Side-chain substitutions in a minibinder against a bacterial peptidase A2 domain-containing protein

The target was a bacterial peptidase A2 domain-containing protein, represented by this sequence: MPIANCGFPPVSIIRGSNPPKVLSGRDALVMKGPTTAVEIGFNPDLFHSDPAVVQQAIASAHAQPPSQLVEALIDTGAGDSCIDEDLAQQLQLPLIDHQDGSGIGGKEKFNVYLGHVRIAALGIIQYGRFMGVKLKAGNQPHQALLGRTLFQGMLLVYDGRDGSVRLAV

The starting minibinder had this sequence: MQIDANTKKGIEAMKYMAKFVKKANEKLEKEGKNKTPEELIKMLRKELKKFEKEITLDDLDKYLLVELLDAYIIVLVNKYIKNQ

Predicted structure:
Amino acid sequence: MPIANCGFPPVSIIRGSNPPKVLSGRDALVMKGPTTAVEIGFNPDLFHSDPAVVQQAIASAHAQPPSQLVEALIDTGAGDSCIDEDLAQQLQLPLIDHQDGSGIGGKEKFNVYLGHVRIAALGIIQYGRFMGVKLKAGNQPHQALLGRTLFQGMLLVYDGRDGSVRLAV
Amino acid sequence: MQIDANTKKGIEAMKYMAKFVKKANEKLEKEGKNKTPEELIKMLRKELKKFEKEITLDDLDKYLLVELLDAYIIVLVNKYIKNQ
Repeated sequence: MPIANCGFPPVSIIRGSNPPKVLSGRDALVMKGPTTAVEIGFNPDLFHSDPAVVQQAIASAHAQPPSQLVEALIDTGAGDSCIDEDLAQQLQLPLIDHQDGSGIGGKEKFNVYLGHVRIAALGIIQYGRFMGVKLKAGNQPHQALLGRTLFQGMLLVYDGRDGSVRLAV
Repeated sequence: MQIDANTKKGIEAMKYMAKFVKKANEKLEKEGKNKTPEELIKMLRKELKKFEKEITLDDLDKYLLVELLDAYIIVLVNKYIKNQ
């Protein structure tokens, strides 16, 4: 059973202040929430009509070490996932919908993208919908928030006593 | 939708994905002319509803696959329109 670490070590350094905070694993978990490094993208070959092309695309993705990682929150409080809007545009994720939502200036429209999350330790590529949100502009520490729709096939073990968090498939 | 080439379930899901994409492209080529984007999406969603009956995956994997394919219909329609 593959396992990904989403927790914090006993001595954790949390960036975002000057100087950076030094916290226990359990305090870091409270402050930042379960965090793991992920690769986000879209590979059109995964949707090819020839199964041999699809199989090769998956094999290639799993054979390469991750070269571009972002920090993502494991966000069990959210149904849907979010991605930083500028990151979604940089990655050229397909736009598939628009949603109305509430923002600081009042009602806002949000773009919805199709994309994948790859967590190398789990050995899977998980596809889903991502709402584009101004995370970086809002001074959020994560570039993506992974909602419950991405975890329907997974086991999450959250141990608040020491700040350990494990995600398994 | 988890995509895993190392499991029997993952291989089966990939085959279903490829089969639907082929059917959807054939439908677009055959019946896609002179349709609005909304009509194209509705047409392909109807095809997905029929195709859903062919999927023998367990209920969770089937649900996740259908949700992924529904999202991908938007990508297919946009690509078709751009190429017209």

All structures and binding outcomes described here were predicted by computer rather than measured.

The first trial made Ile3Ala + Met14Ala + Leu68Ala + Tyr72Lys in the binder. Ile3 had rested on target Ile58 and Tyr127 and paired its backbone with target Ile125. Met14 had touched target Val54 and Ile58, Leu68 target Phe47 and Tyr127, and Tyr72 target Phe47. Predicted binding was far weaker, so the starting design remained the current lead. The variant could not be placed reliably, probably because so much hydrophobic surface had been removed at once.

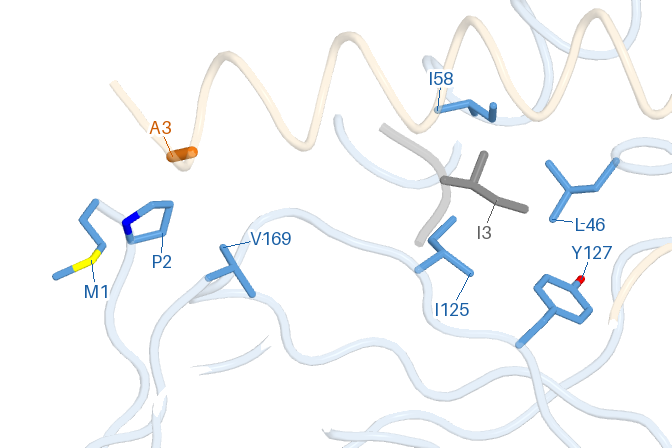
Ile3Ala, overlaid on the earlier pose near target Ile58, Ile125 and Tyr127, with the old side chain gray, the new one orange and target residues blue. Only one of the repeated predictions is pictured each time, with dashes for its possible hydrogen bonds; only those that persist from model to model count as bonds in the text.

The second trial introduced Met1Phe + Ala18Tyr + Val21His. Met1, in the binder's strand, had paired its backbone with target Tyr127. In the first helix, Ala18 had met target Ser49 and Pro51, and Val21 target Phe47 and Ser49. The result was a large predicted loss. No dependable complex emerged, and the bulkier helix residues may have crowded the target loop.

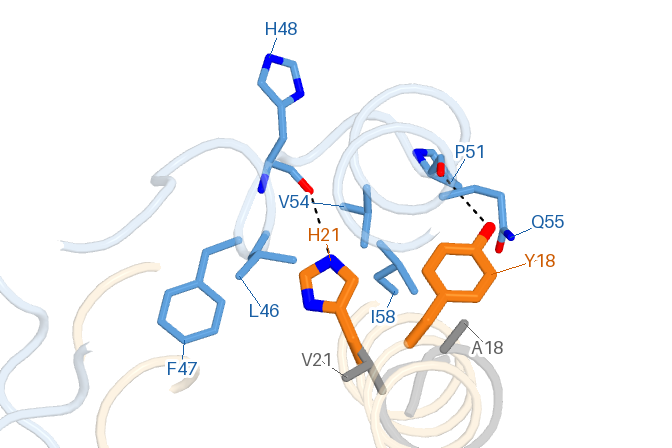
Ala18Tyr + Val21His beside target Phe47, His48 and Pro51.

The third trial combined Met1Leu + Lys22Asn + Tyr63Ile + Ile74Met. Besides the backbone pairing of Met1, binder Lys22 and Tyr63 had grazed target Ser49 and Gln152, respectively, and Ile74 had leaned on target Ile96. The predicted effect was negative. The binder's placement was uncertain, leaving no contacts to explain the loss.

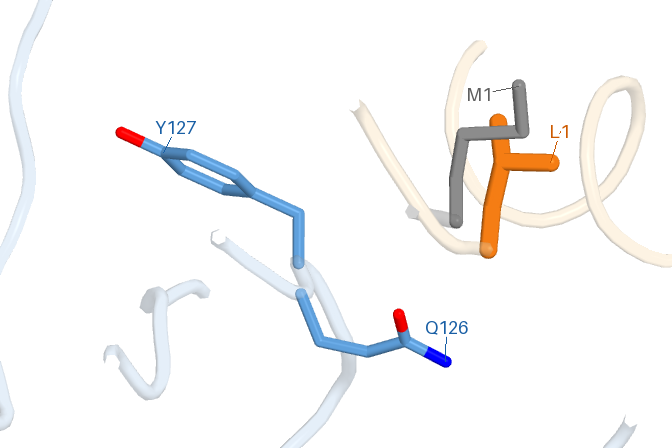
Met1Leu beside target Gln126 and Tyr127.

The fourth trial made Ala18Ser + Asn78Gln. Ala18 had sat against target Ser49 and Pro51, while Asn78, in the binder's third helix, had scarcely reached target Leu95. Predicted binding was far stronger, and this variant became the current lead. Ser18 kept the packing and added a hydrogen bond to the backbone of target His48, while Gln78 bonded to the backbone of target Leu95. A small hydroxyl and a longer amide plausibly satisfied exposed backbone groups in these loops, although their contributions were not separated.

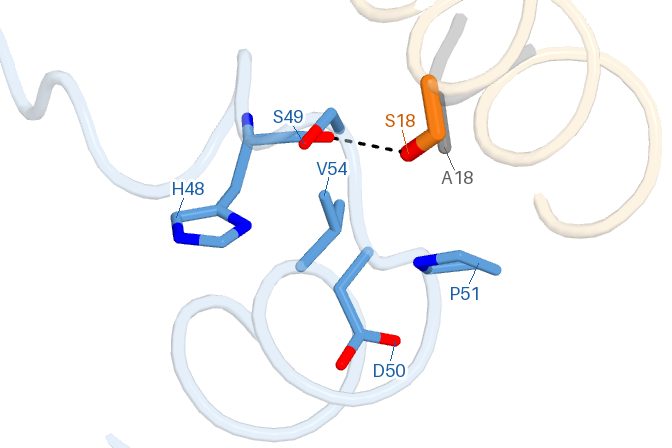
Ala18Ser beside target His48, Ser49 and Pro51.

In the fifth trial the substitutions were Met17Leu + Tyr63Phe + Ile74Val. Met17 had touched target Phe47 and Ile74 target Ile96, while binder Tyr63 had no consistent partner. Predicted binding was essentially unchanged, and the variant was not kept. Leu17 and Val74 retained the same partners, suggesting that both sites tolerated another aliphatic side chain.

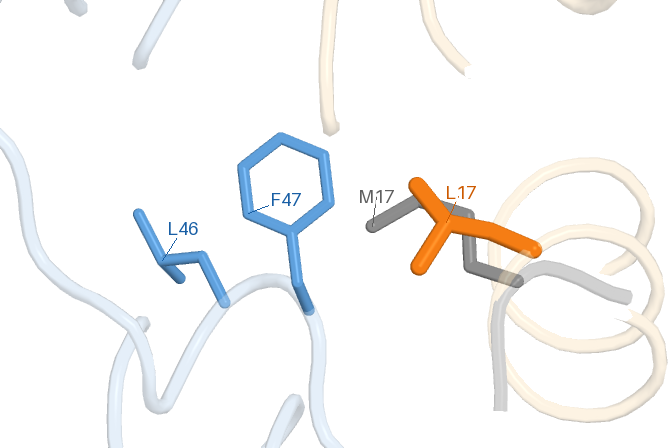
Met17Leu beside target Leu46 and Phe47.

The sixth trial brought Met1Gln + Gln2Arg + Lys15Arg. Met1 had paired with target Tyr127, Gln2 had lain against target Ile124 and Gln126, and Lys15 had brushed target Pro51. The predicted effect was neutral, leaving the current lead in place. Gln1 preserved the backbone pairing. Arg2 stayed on target Ile124 and bonded to the backbone of target Gln152, but no longer packed against target Gln126. Binder Arg15 found no stable partner and Leu64 left target Gln152, so gains and losses may have cancelled.

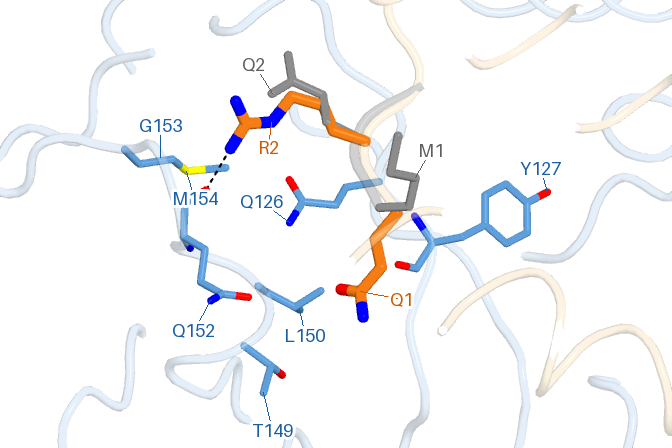
Met1Gln + Gln2Arg near target Gln126, Tyr127 and Gln152.

The seventh trial tested Val21Ala + Leu64Ala + Glu67Ala + Gln78Glu. Val21 had touched target Ser49 and Leu64 target Gln152, Glu67 had formed a salt bridge and a backbone hydrogen bond with target Arg129, and Gln78 had bonded to target Leu95. The set was predicted to weaken binding greatly. The binder shifted, these contacts faded or vanished, and both the bond from Ser18 to target His48 and the bridge from Asp70 to target Arg129 broke. Lost charge pairing probably contributed, as might the inability of charged glutamate to donate a hydrogen bond to a backbone carbonyl.

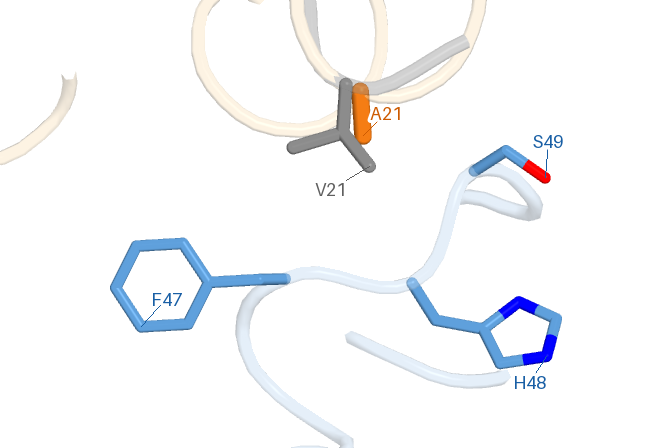
Val21Ala beside target Phe47, His48 and Ser49.

The eighth trial made Ile3Ser + Asp4Ser + Leu64Ile + Val75Lys. Ile3 had packed against target Ile58 and Tyr127, Asp4 had skimmed target Gly123, Leu64 had met target Gln152, and Val75 had covered target Pro94. A large predicted loss followed, with no reliable bound arrangement. Placing serine and lysine against nonpolar surfaces was a likely cause, though neither was tested alone.

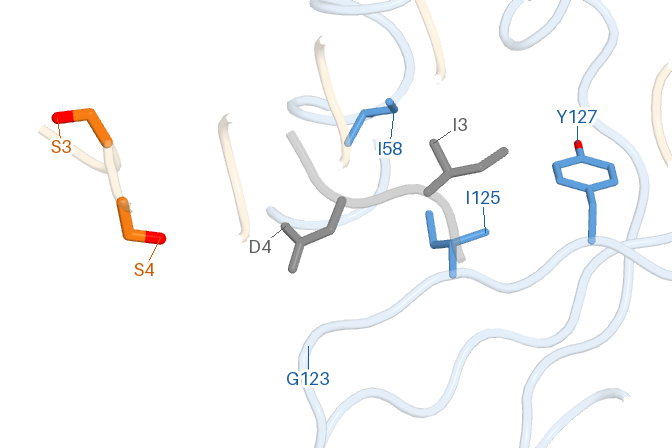
Ile3Ser + Asp4Ser, overlaid on the earlier pose near target Ile58, Gly123 and Tyr127.

The ninth trial paired Gln2Ser + Ile74Met. Gln2 had contacted target Ile124 and Gln126, and Ile74 target Ile96. Predicted binding was weaker. Ser2 reached only target Gln126, Met74 stayed on target Ile96, and binder Ile3 lost its packing against target Tyr127. The shorter serine may have loosened the strand, but Ile74Met had also been part of the third trial's loss and could have shared the blame.

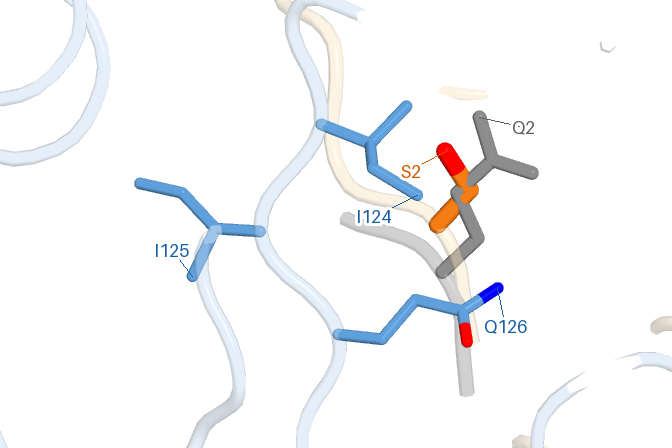
Gln2Ser beside target Ile124, Ile125 and Gln126.

The tenth trial introduced Asp4Ala + Leu64Thr + Leu68Tyr + Tyr72Phe. Asp4 had grazed target Gly123 and Leu64 had touched target Gln152. Leu68 had lain against target Phe47 and Tyr127, and Tyr72 against target Phe42 and Phe47. The predicted effect was strongly negative. Although the contacts at binder positions 4 and 64 dwindled, both new rings kept the old partners and added target Leu114, and binder Lys22 settled on target Ser49. The contacts therefore did not readily explain the loss, though burying the hydroxyl of Tyr68 may have been costly.

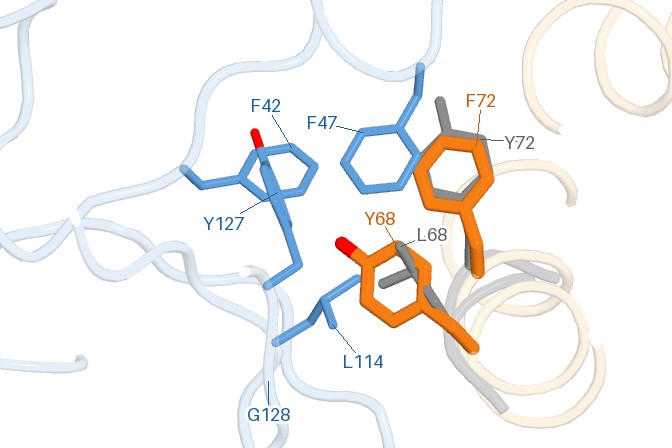
Leu68Tyr + Tyr72Phe among target Phe42, Phe47, Leu114 and Tyr127.

In the eleventh trial, Gln2His + Ser18Gln replaced the glutamine lying on target Ile124 and Gln126 and the serine bonded to target His48. Predicted binding was much weaker. His2 retained only target Ile124, while Gln18 gave up the hydrogen bond and lay against target Pro51 and Val54. Binder Ile3, Met14 and Leu64 also lost their packing against target Ile58, Val54 and Gln152, respectively. Glutamine was perhaps too long to bond where serine had.

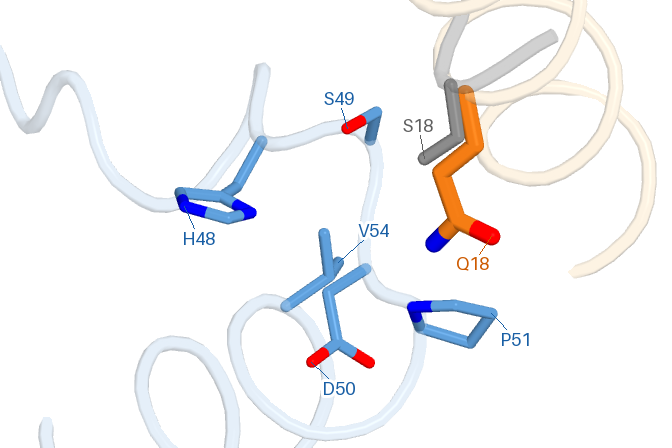
Ser18Gln near target His48, Pro51 and Val54.

The twelfth trial tested Met1Phe + Tyr72Phe. Met1 had paired with target Tyr127, and Tyr72 had touched target Phe42 and Phe47. Together they were predicted to weaken binding. Phe1 kept the backbone bond without adding packing, Phe72 held only target Phe47, and binder Leu64 left target Gln152. The tyrosine hydroxyl may have helped position its ring, but this was not isolated.

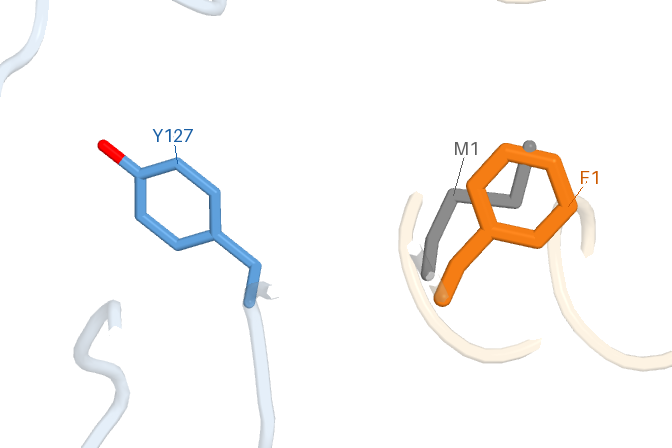
Met1Phe beside target Tyr127.

The thirteenth trial combined Ile3Met + Asp4Asn + Ala5Ser + Ser18Tyr. Ile3 and Ala5 had both touched target Ile58, Asp4 had brushed target Gly123, and Ser18 had bonded to target His48. The outcome was a predicted loss. Met3 kept its strand pairing and its contact with target Tyr127 but traded target Ile58 for Leu46. Asn4 changed little, Ser5 only skimmed target Ile58, and binder Met14 left target Val54. Tyr18 lay on the target loop without the hydrogen bond. That missing bond and thinner packing on the target helix were both plausible causes.

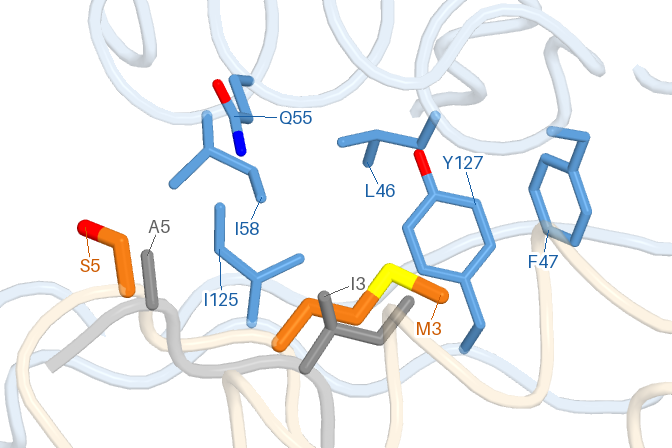
Ile3Met + Ala5Ser near target Leu46, Ile58 and Tyr127.

The fourteenth trial made Met17Tyr + Glu67Tyr. Met17 had rested on target Phe47, and Glu67 had formed a salt bridge with target Arg129. Predicted binding fell sharply, and no trustworthy complex was obtained. Tyrosine could not supply the negative charge that complemented the arginine, and either ring may have been too bulky.

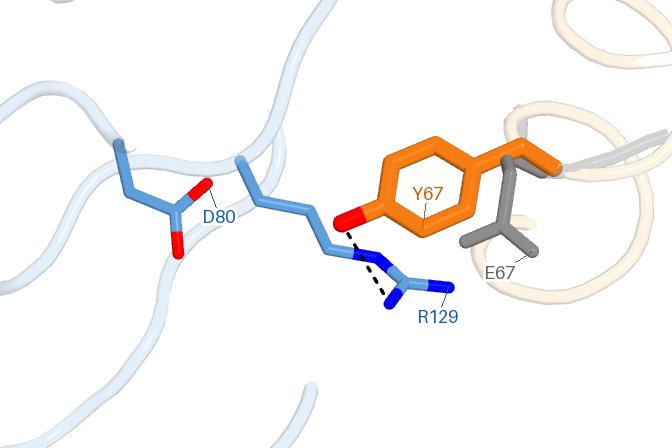
Glu67Tyr near target Asp80 and Arg129.

The fifteenth trial introduced Gln2Arg + Asp4Ser + Gly10Gln + Ile81Leu. Gln2 had touched target Ile124 and Gln126, Asp4 had grazed target Gly123, and binder Gly10 and Ile81 had no lasting contacts. The predicted effect was positive, and the variant became the current lead. Arg2 kept the old packing, extended to target Met154 and Val169, and hydrogen-bonded to target Gln126 and the backbones of target Leu150 and Gln152. Ser4 made only glancing contacts, and Gln10 and Leu81 no steady ones. The backbones of binder Ile3 and Ala5 gained bonds to target His62, and Ile3 reached target Leu46, although Ala5 left target Ile58 and Leu64 left target Gln152. Since Gln2Arg had been part of the neutral sixth trial, its value probably depended on its companions, with Ser4 perhaps letting the strand settle differently.

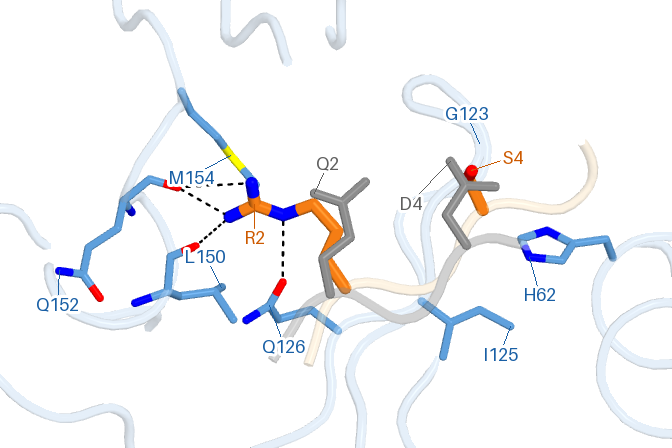
Gln2Arg + Asp4Ser near target His62, Gln126, Leu150 and Gln152.

The sixteenth trial tested Arg2Asp + Ile11Val + Leu68Phe + Asp70Glu. Arg2 had held the network just described, Ile11 had brushed target Gln55, Leu68 had met target Phe47 and Tyr127, and Asp70 had bridged to target Arg129. The predicted loss was large, and the binder had no well-defined placement. Aspartate lacks arginine's reach and hydrogen-bond donors, which offered one explanation, and an aromatic ring at binder position 68 may again have fitted poorly.

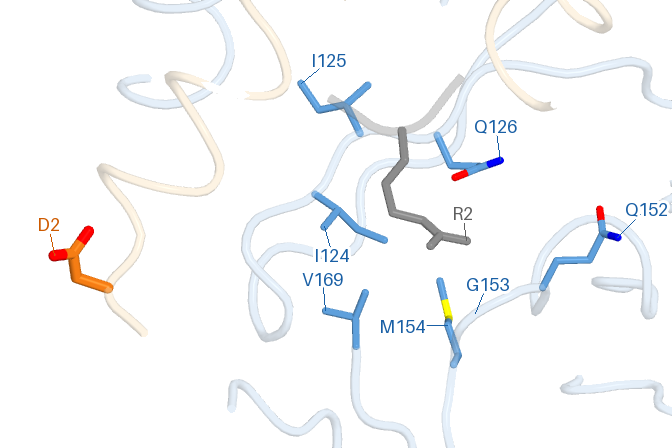
Arg2Asp, overlaid on the earlier pose near target Ile124, Gln126, Gln152 and Met154.

The seventeenth trial made Ile3Leu + Met17Leu + Ile74Val. Ile3 had nestled among target Leu46, Ile58, Ile125 and Tyr127, Met17 had touched target Phe47, and Ile74 target Ile96. The set was predicted to strengthen binding and was carried forward. Leu3 and Val74 preserved the earlier contacts, Leu17 added target Leu46, and binder Met14 gained target Gln55. Meanwhile, Ala5 lost its bond to target His62 and Val21 its contact with target Ser49. A better hydrophobic fit was the likely reason. The neutral fifth trial, which included the other two substitutions, pointed toward Leu3, but it had used an earlier lead and also carried Tyr63Phe.

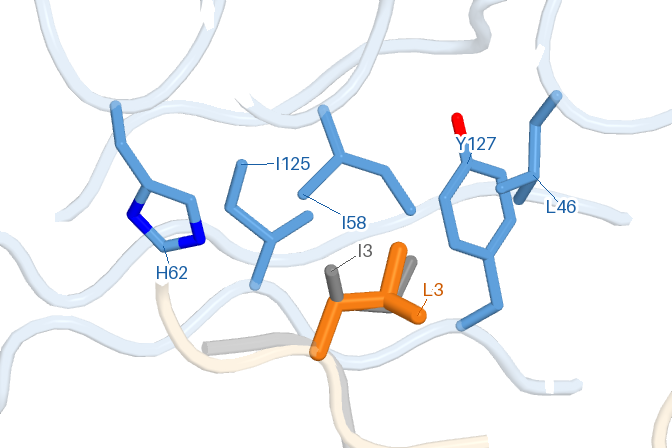
Ile3Leu among target Leu46, Ile58, His62, Ile125 and Tyr127.

This variant was the best overall, with a confidently modelled interface and far stronger predicted binding than the starting design. It carried Gln2Arg + Ile3Leu + Asp4Ser + Gly10Gln + Met17Leu + Ala18Ser + Ile74Val + Asn78Gln + Ile81Leu.

Its sequence was: MRLSANTKKQIEAMKYLSKFVKKANEKLEKEGKNKTPEELIKMLRKELKKFEKEITLDDLDKYLLVELLDAYIVVLVQKYLKNQ

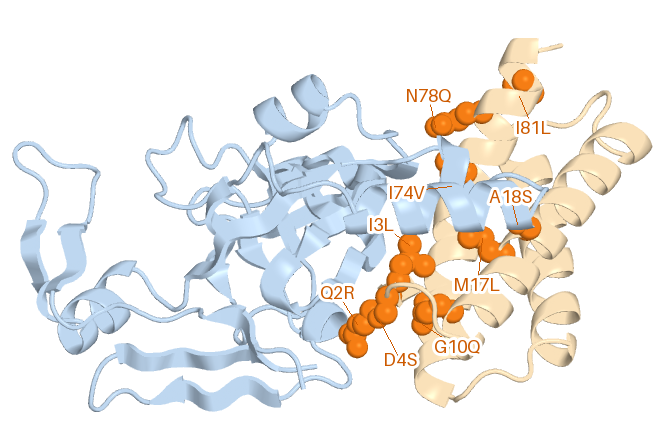
The whole final complex, with the target pale blue, the binder pale orange and side chains that differ from the start as orange spheres.

Taken together, the predictions favored a binder whose strand paired with target Ile125 and Tyr127 and whose nonpolar side chains covered target Leu46, Phe47, Val54 and Ile58. On the binder, this meant leucine or isoleucine at position 3, methionine at 14, leucine or methionine at 17, valine at 21, leucine at 68 and tyrosine at 72. Valine or isoleucine at 74 and valine at 75 suited target Ile96 and Pro94. Around this core, the predictions favored hydrogen-bond donors of suitable length to reach the target's backbone: arginine at 2, accompanied by serine at 4, along with serine at 18 and glutamine at 78. Acidic residues at 67 and 70 complemented target Arg129.

The predictions disfavored variants with small or polar residues at binder position 3, shorter or acidic ones at 2, large ones at 18, aromatic rings at 68, methionine at 74, lysine at 72 or 75, or no acid at 67. Because every trial changed several residues, these preferences were inferred from combinations rather than established one position at a time.